The target was a YafY family transcriptional regulator from Alphaproteobacteria.

Target sequence: MPLRRADRLFDILRLLRAAPGPVTAGELAEALEVTPRTIYRDMAALQGRRIPIEGAAGIGYVLRRGFDLPPLMFTEDEAEAIAVAMRLLARTGDTGLQKAADGVLSKLTLVVPDLLHGTLTSAVVYVSKAGAPVPEQRDLPSTVRHAIRGTRKMRIAYQDGEGTRTLRVIQPFAVEYYVEATLVCAWCELRNDIRHFRTDRIVAAEVLDETFAMPEAVIAEWAAAHDDR

Starting nanobody, numbered sequentially: QVQLQESGGGLVQAGGSLRLSCTTSGLISRINDLSWFRQAPGEEREFVGAIGWRSGSTDYADSVKGRFTISRDNAKNTFYLQMNSLKTEDTAVYYCAALTFDDSPSESDYDYWGQGTQVTVSS

The predicted pose of the binder on its target:
Amino acid sequence: MPLRRADRLFDILRLLRAAPGPVTAGELAEALEVTPRTIYRDMAALQGRRIPIEGAAGIGYVLRRGFDLPPLMFTEDEAEAIAVAMRLLARTGDTGLQKAADGVLSKLTLVVPDLLHGTLTSAVVYVSKAGAPVPEQRDLPSTVRHAIRGTRKMRIAYQDGEGTRTLRVIQPFAVEYYVEATLVCAWCELRNDIRHFRTDRIVAAEVLDETFAMPEAVIAEWAAAHDDR
Amino acid sequence: QVQLQESGGGLVQAGGSLRLSCTTSGLISRINDLSWFRQAPGEEREFVGAIGWRSGSTDYADSVKGRFTISRDNAKNTFYLQMNSLKTEDTAVYYCAALTFDDSPSESDYDYWGQGTQVTVSS
Repeated sequence: MPLRRADRLFDILRLLRAAPGPVTAGELAEALEVTPRTIYRDMAALQGRRIPIEGAAGIGYVLRRGFDLPPLMFTEDEAEAIAVAMRLLARTGDTGLQKAADGVLSKLTLVVPDLLHGTLTSAVVYVSKAGAPVPEQRDLPSTVRHAIRGTRKMRIAYQDGEGTRTLRVIQPFAVEYYVEATLVCAWCELRNDIRHFRTDRIVAAEVLDETFAMPEAVIAEWAAAHDDR
Repeated sequence: QVQLQESGGGLVQAGGSLRLSCTTSGLISRINDLSWFRQAPGEEREFVGAIGWRSGSTDYADSVKGRFTISRDNAKNTFYLQMNSLKTEDTAVYYCAALTFDDSPSESDYDYWGQGTQVTVSS
């Protein structure tokens, strides 16, 4: 008995999704090192699970576009890790990520077996928000992530611990999430250096139309010195 | 967590020179600025000077400008305070401190401090 069937059925779906057109039973059998008879049985199993595989003699099998993924195979520990990670996002002060985390859990419960639903929706681990950073503007972390994805400059008003404000044009390239702070990592044009700005001290922010390109070597040097603990 | 350790303090005659060292370890990628502060007996702690960790830009208190120089050795994760033309009023405990999250020289924003090293300038 060469392969676990669940692994093989997933590989069939992966191959069909990647293919530019129909895939024959012979092609699947060769790729997966099984007989065509095994592939026909697997296709019947997939179709019995309501997976929309269309097949015709002589032309092969096609996975219909727009199909949702089949149930994913997670261990209980993997499902718990996902649930814990999504709860930890509550500490980021990033409401956009928190909403996305709810969306991730909702989508996963649609595609994983029912026995994992309790693990994904209820965790025995509770995450305290005590001491977590709260950004001055609720949408700031989302705005920063948008600027990073688009490689766009930002203008920020940054306030020190004594209330003094400075205006900065920055080139944001990363966000760092720590227990006590969330930091925007950016080239600061006022300082001509990489600086780390606390999100709870950015009192105003505007994404500029102007784009930037930071040298890969500068980011790599910063990343190599980065403590990812 | 950034750990800071000072060394190089001691007794020196007025007009003399002394070099202090501050070795850094831990989350050093988060450091914006490194600074020296000092506290004389019966006085409040005062800013001496700062260096930007990556840029190397320096700033000094007026009382030490022209006499003290801050430099760094990134390969050793160490920064230095070179003190020249020392005066008796420079007698103090000298501390190094790291500004990790904020782009501000406010003393209240420094998150990590060394234990201090005594400098005594005799007449």

All structures and outcomes were computed rather than measured, with each effect judged by comparing predicted interfaces.

## Candidate 1

With p.Ser29Gly + p.Phe101Tyr + p.Pro105Tyr, predicted binding was much stronger than for the starting nanobody, which could not be placed reliably on the target. In CDR1, the Gly29 backbone hydrogen-bonded to the target's helical residues Ala225 and His226, an approach that glycine's flexibility may have eased. In CDR3, Tyr101 and Tyr105 hydrogen-bonded to target Arg198 and Arg191 respectively, as the former side chains could not. Their separate contributions were unresolved, and all three mutations entered the baseline, the best design so far.

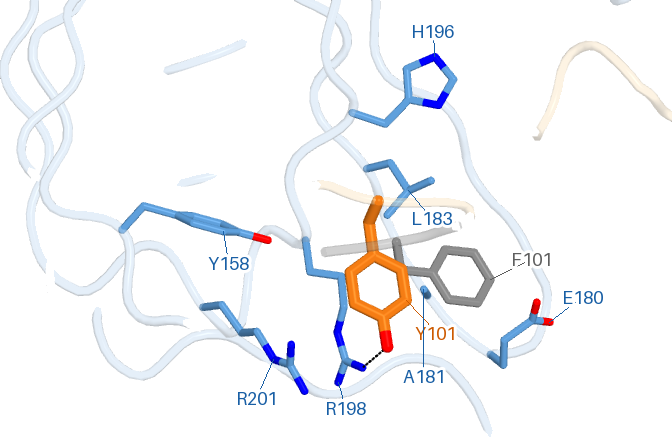
The p.Phe101Tyr site, with the old side chain gray, the new one orange, and target residues including His196 and Arg198 blue. Here and below, any dashes link polar atoms that lie close in one sampled model; a bond that most other predictions lack is treated as absent in the text.

## Candidate 2

The CDR1 mutation p.Asn32Asp was expected to enhance affinity. Asn32 had rested against target Arg195 and hydrogen-bonded to the backbone of neighbouring His196. Aspartate, similar in shape but negatively charged, preserved these contacts and added a salt bridge to Arg195 and a hydrogen bond to the His196 side chain, probably explaining the gain. Binder Arg54 also engaged target Asp193 and Ile194, while binder Ser55 and Thr100 lost hydrogen bonds. The mutation was kept.

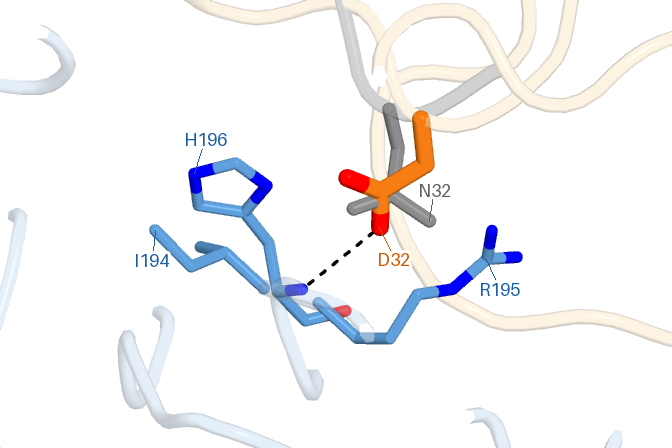
The p.Asn32Asp site beside target Ile194, Arg195 and His196.

## Candidate 3

Introducing p.Asp32Ser + p.Tyr101Phe made predicted binding much weaker. The short, neutral Ser32 only grazed target Arg195 and His196, giving up aspartate's salt bridge and hydrogen bonds. Phe101 lay against target Glu180, Leu183 and Arg198 but had no hydroxyl to bond with the arginine. The nanobody also shifted, and its Arg54 lost the salt bridge to target Asp193. Either mutation could have contributed, and neither was kept.

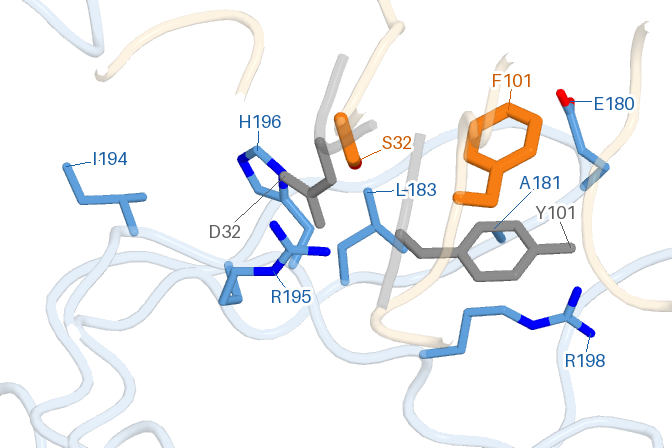
The p.Asp32Ser + p.Tyr101Phe sites with target Glu180, Leu183, Arg195, His196 and Arg198.

## Candidate 4

The pair p.Arg54Leu + p.Tyr101Asp was expected to reduce affinity sharply. In CDR2, Leu54 touched target Ile194 and Glu221 but could not reproduce arginine's salt bridge to Asp193 or its hydrogen bond to the Ile194 backbone. Asp101 paired with target Arg201 while losing tyrosine's contact with His196 and hydrogen bond to Arg198. The new charge pair apparently fell short of covering these losses, and the baseline stood.

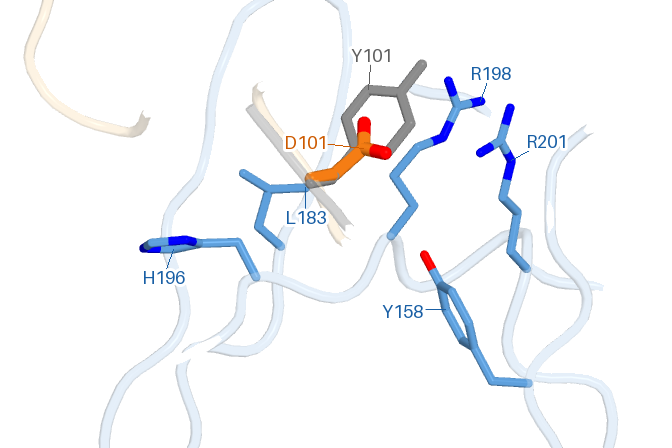
The p.Tyr101Asp site among target His196, Arg198 and Arg201.

## Candidate 5

For p.Arg30Ser + p.Asp33Glu + p.Asp102Lys, predicted binding was far weaker, and no dependable complex emerged. In the baseline, binder Arg30 had leaned on target Tyr178, and binder Asp33 had paired with Arg195. Asp102 of CDR3 had formed salt bridges with target Arg168, Arg191 and Arg195. A lysine among those arginines would plausibly be repelled, although its effect was not isolated. The candidate was dropped.

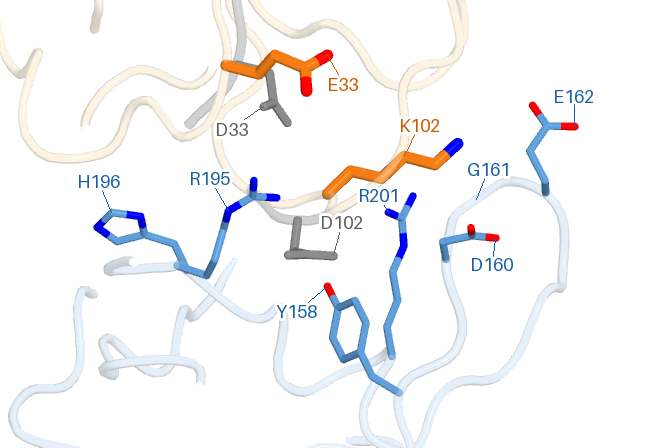
The p.Asp33Glu + p.Asp102Lys sites with target Tyr158, Asp160, Arg195 and His196.

## Candidate 6

Together, p.Asp103Ser + p.Asp109Glu in CDR3 gave stronger predicted binding. Asp103 had formed a salt bridge with target Arg201 but sat near the like charge of target Asp160. Serine removed that likely repulsion while hydrogen-bonding to Arg201 and the target's Gly161 backbone, though a backbone bond to Arg191 lapsed. The longer Glu109 retained its predecessor's salt bridge to Arg201 and also reached Gly161. Charge relief, added reach or both may have helped, and this candidate became the baseline.

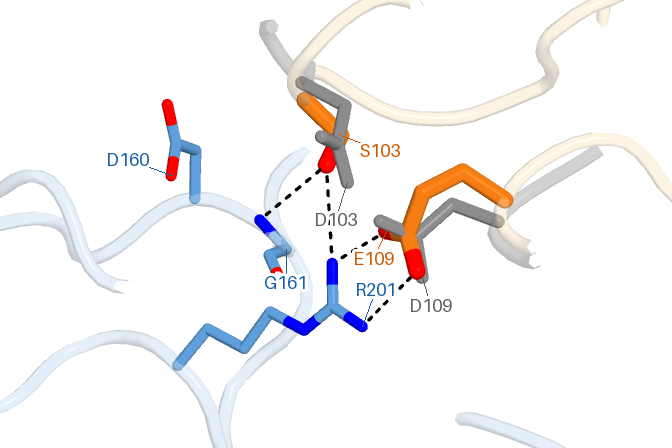
The p.Asp103Ser + p.Asp109Glu sites beside target Asp160, Gly161 and Arg201.

## Candidate 7

Combining p.Ile28Thr + p.Tyr101Asn was expected to reduce affinity. Binder residue 28 scarcely reached target Ala225 in either form. Asn101 stayed against target His196 and Arg198 and added a hydrogen bond to Arg201, but binder Leu27 and Asp102 lost packing against target Asp228 and Tyr158 respectively. Removing the broad aromatic ring may have loosened the fit, though a role for Thr28 could not be excluded. The baseline was retained.

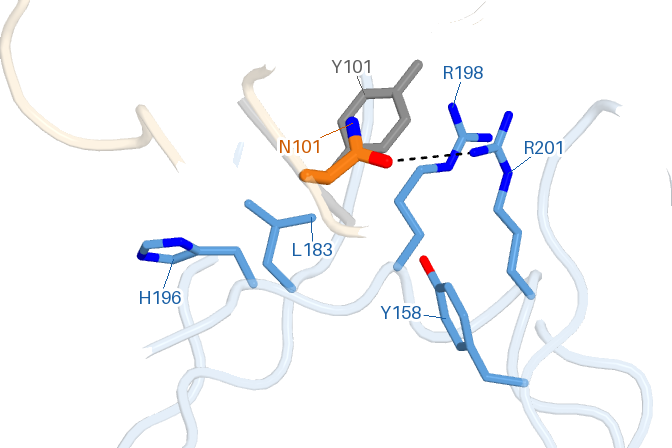
The p.Tyr101Asn site with target His196, Arg198 and Arg201.

## Candidate 8

With p.Leu27His + p.Arg30Leu + p.Ser104Tyr, predicted binding was weaker. His27 added a hydrogen bond to the existing contact with target Asp228, and Tyr104 covered target Asp160 as well as Glu162. Leu30 still met target Tyr178 but lacked arginine's salt bridge to Glu180. That loss may have outweighed the additions, although the mutations were not tested separately. None was carried forward.

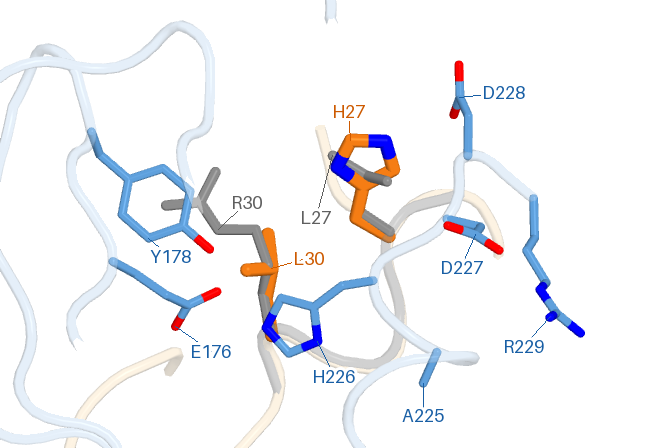
The p.Leu27His + p.Arg30Leu sites near target Tyr178 and Asp228.

## Candidate 9

The CDR3 combination p.Asp102Trp + p.Ser106Lys + p.Glu109Tyr was expected to reduce affinity greatly, leaving the nanobody's placement uncertain. Ser106 had been marginal to the interface, but Asp102 had engaged the target's arginine cluster and Glu109 had paired with target Arg201. Exchanging both carboxylates for bulky neutral rings probably spoiled the match in charge and shape. The baseline was unchanged.

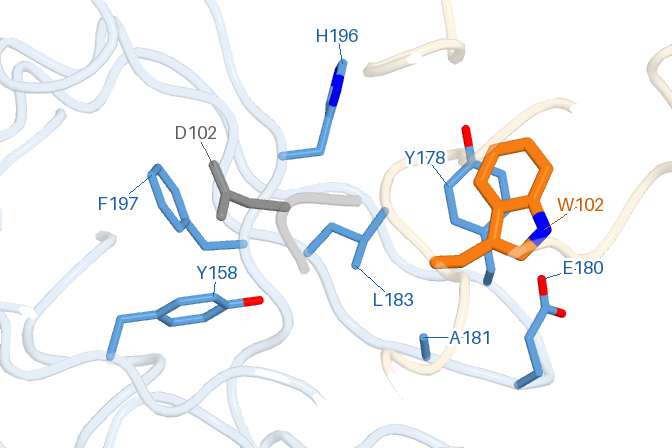
The p.Asp102Trp variant laid onto the earlier design's pose, with target Tyr158, His196 and Phe197.

## Candidate 10

On its own, p.Arg54Ser led to weaker predicted binding. Arginine had spanned adjacent residues of a target strand, pairing with Asp193 while lying against Ile194 and bonding to its backbone. Ser54 offered only a backbone hydrogen bond to Asp193, presumably lacking the charge and length to do more. Binder Ser103 also lost its bonds to target Gly161 and Arg201. Arg54 stayed in the baseline.

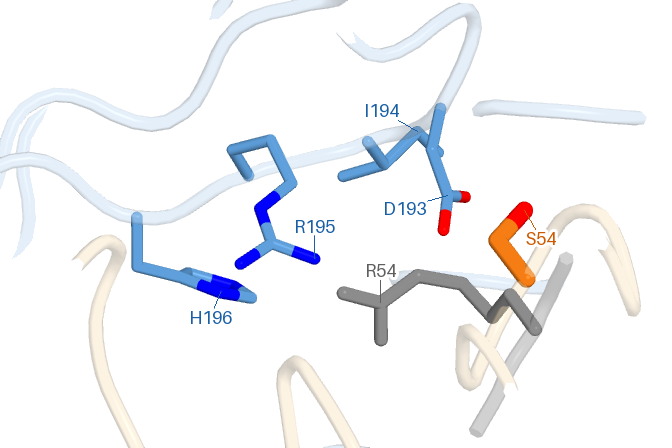
The p.Arg54Ser site beside target Asp193 and Ile194.

## Candidate 11

After p.Gly26Leu + p.Ser55Glu + p.Asp102Pro, predicted binding was much weaker, with no well-defined binding arrangement. Gly26 had made no consistent contact, whereas Ser55 had touched target Asp193, which might repel a glutamate. Asp102 had supplemented its salt bridges with backbone hydrogen bonds to target Tyr158 and His196. Proline, lacking both the charge and an amide hydrogen, could have disrupted that network. The causes were inseparable, and the candidate was set aside.

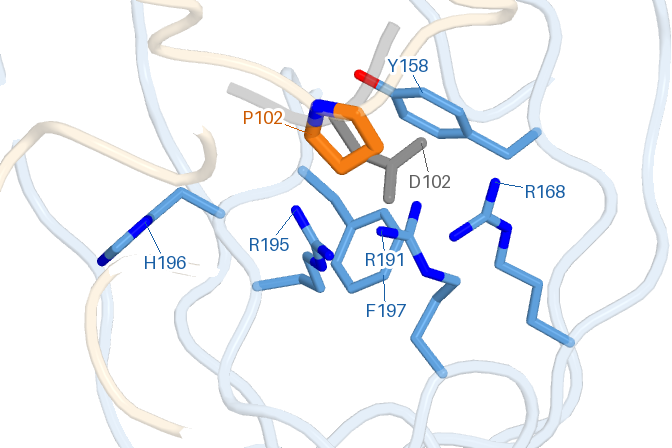
The p.Asp102Pro site among target Tyr158, Arg168, Arg191, Arg195 and His196.

## Candidate 12

The single mutation p.Asp32Gly was expected to reduce affinity substantially. Glycine only brushed target Arg195, forfeiting the salt bridge there along with the packing and hydrogen bonds at His196. This supported a major role for the Asp32 side chain, which was retained, and suggested that its removal had also mattered in candidate 3.

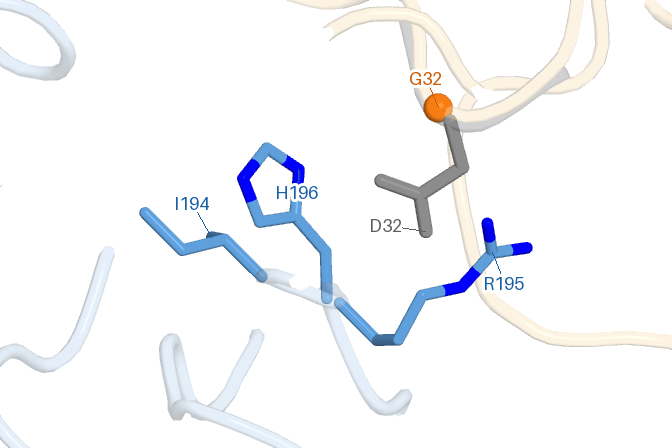
The p.Asp32Gly site facing target Arg195 and His196.

## Candidate 13

For p.Arg54Val, predicted binding was weaker. Valine maintained contact with target Ile194 but could neither bond to its backbone nor pair with Asp193. Binder Ser55 gained a hydrogen bond to Asp193, apparently an insufficient substitute, and the baseline held.

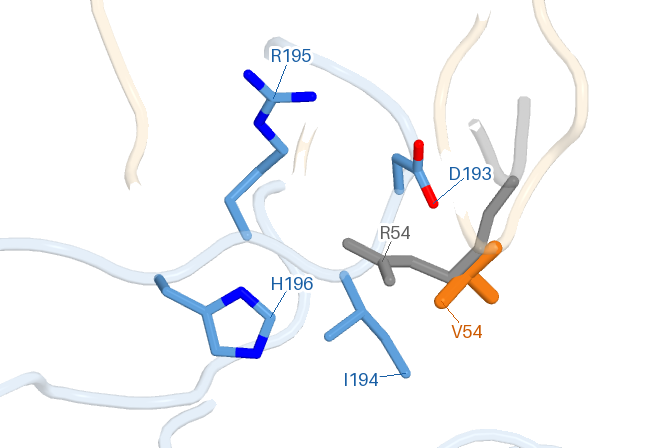
The p.Arg54Val site next to target Asp193 and Ile194.

## Candidate 14

The mutation p.Ser106Met left predicted binding essentially unchanged. Serine had hardly reached Glu162 in a target loop, whereas methionine settled against it. A nonpolar side chain may gain little from touching a charged residue, and the mutation was not adopted.

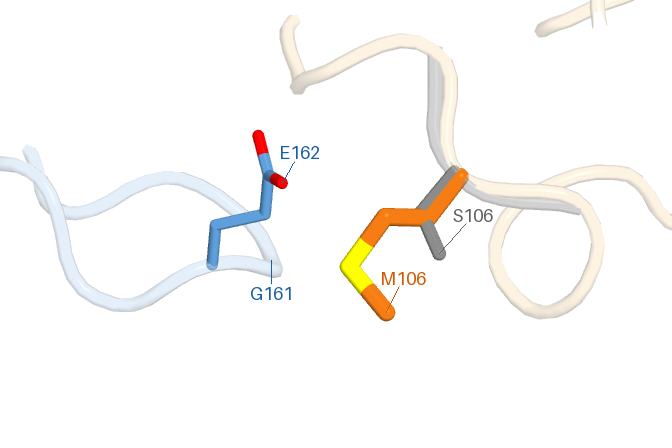
The p.Ser106Met site near target Gly161 and Glu162.

## Candidate 15

Introducing p.Arg54Ile was expected to reduce affinity. Like valine, isoleucine rested on target Ile194 without arginine's hydrogen bond or its salt bridge to Asp193. Hydrophobic bulk thus seemed unable to replace those polar interactions, and Arg54 was kept.

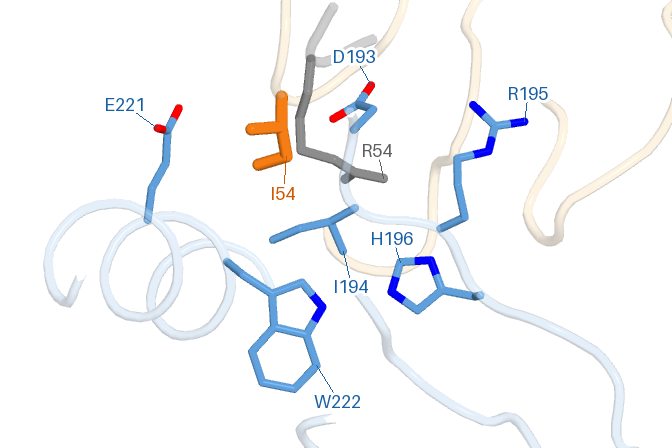
The p.Arg54Ile site with target Asp193, Ile194, Glu221 and Trp222.

## What the predictions favored

The best design was candidate 6, carrying p.Ser29Gly + p.Asn32Asp + p.Phe101Tyr + p.Asp103Ser + p.Pro105Tyr + p.Asp109Glu. Its interface was modelled with confidence, and its predicted binding was far stronger than that of the starting nanobody.

Final sequence: QVQLQESGGGLVQAGGSLRLSCTTSGLIGRIDDLSWFRQAPGEEREFVGAIGWRSGSTDYADSVKGRFTISRDNAKNTFYLQMNSLKTEDTAVYYCAALTYDSSYSESEYDYWGQGTQVTVSS

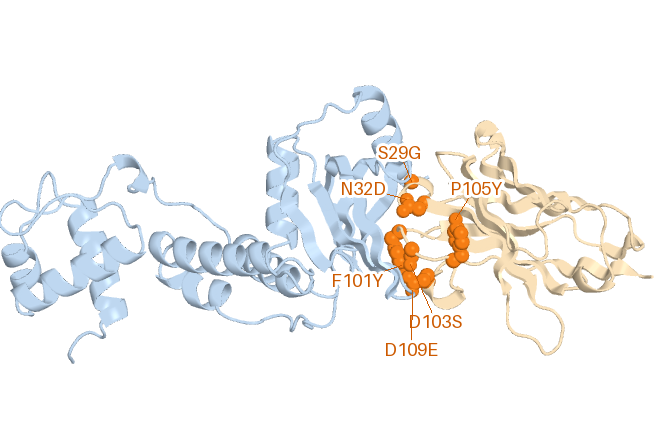
The whole final complex, with the target pale blue, the binder pale orange and side chains differing from the start as orange spheres.

The predictions favored acidic binder residues facing the target's arginines: Asp32 and Asp33 at Arg195, Asp102 amid Arg168, Arg191 and Arg195, and Glu109 at Arg201. Conversely, binder Arg54 and Arg30 answered the target's acidic Asp193 and Glu180. Single mutations supported Asp32 and Arg54 directly. The other preferences rested on contacts and combined mutations, as did those for a flexible Gly29, an aromatic Tyr101 and a small, neutral Ser103 near target Asp160.

The predictions argued against removing the charge at binder position 32, replacing Arg54 with a short or hydrophobic residue, and combinations that sacrificed Tyr101 or Asp102. Extra peripheral packing at position 106 brought no expected benefit.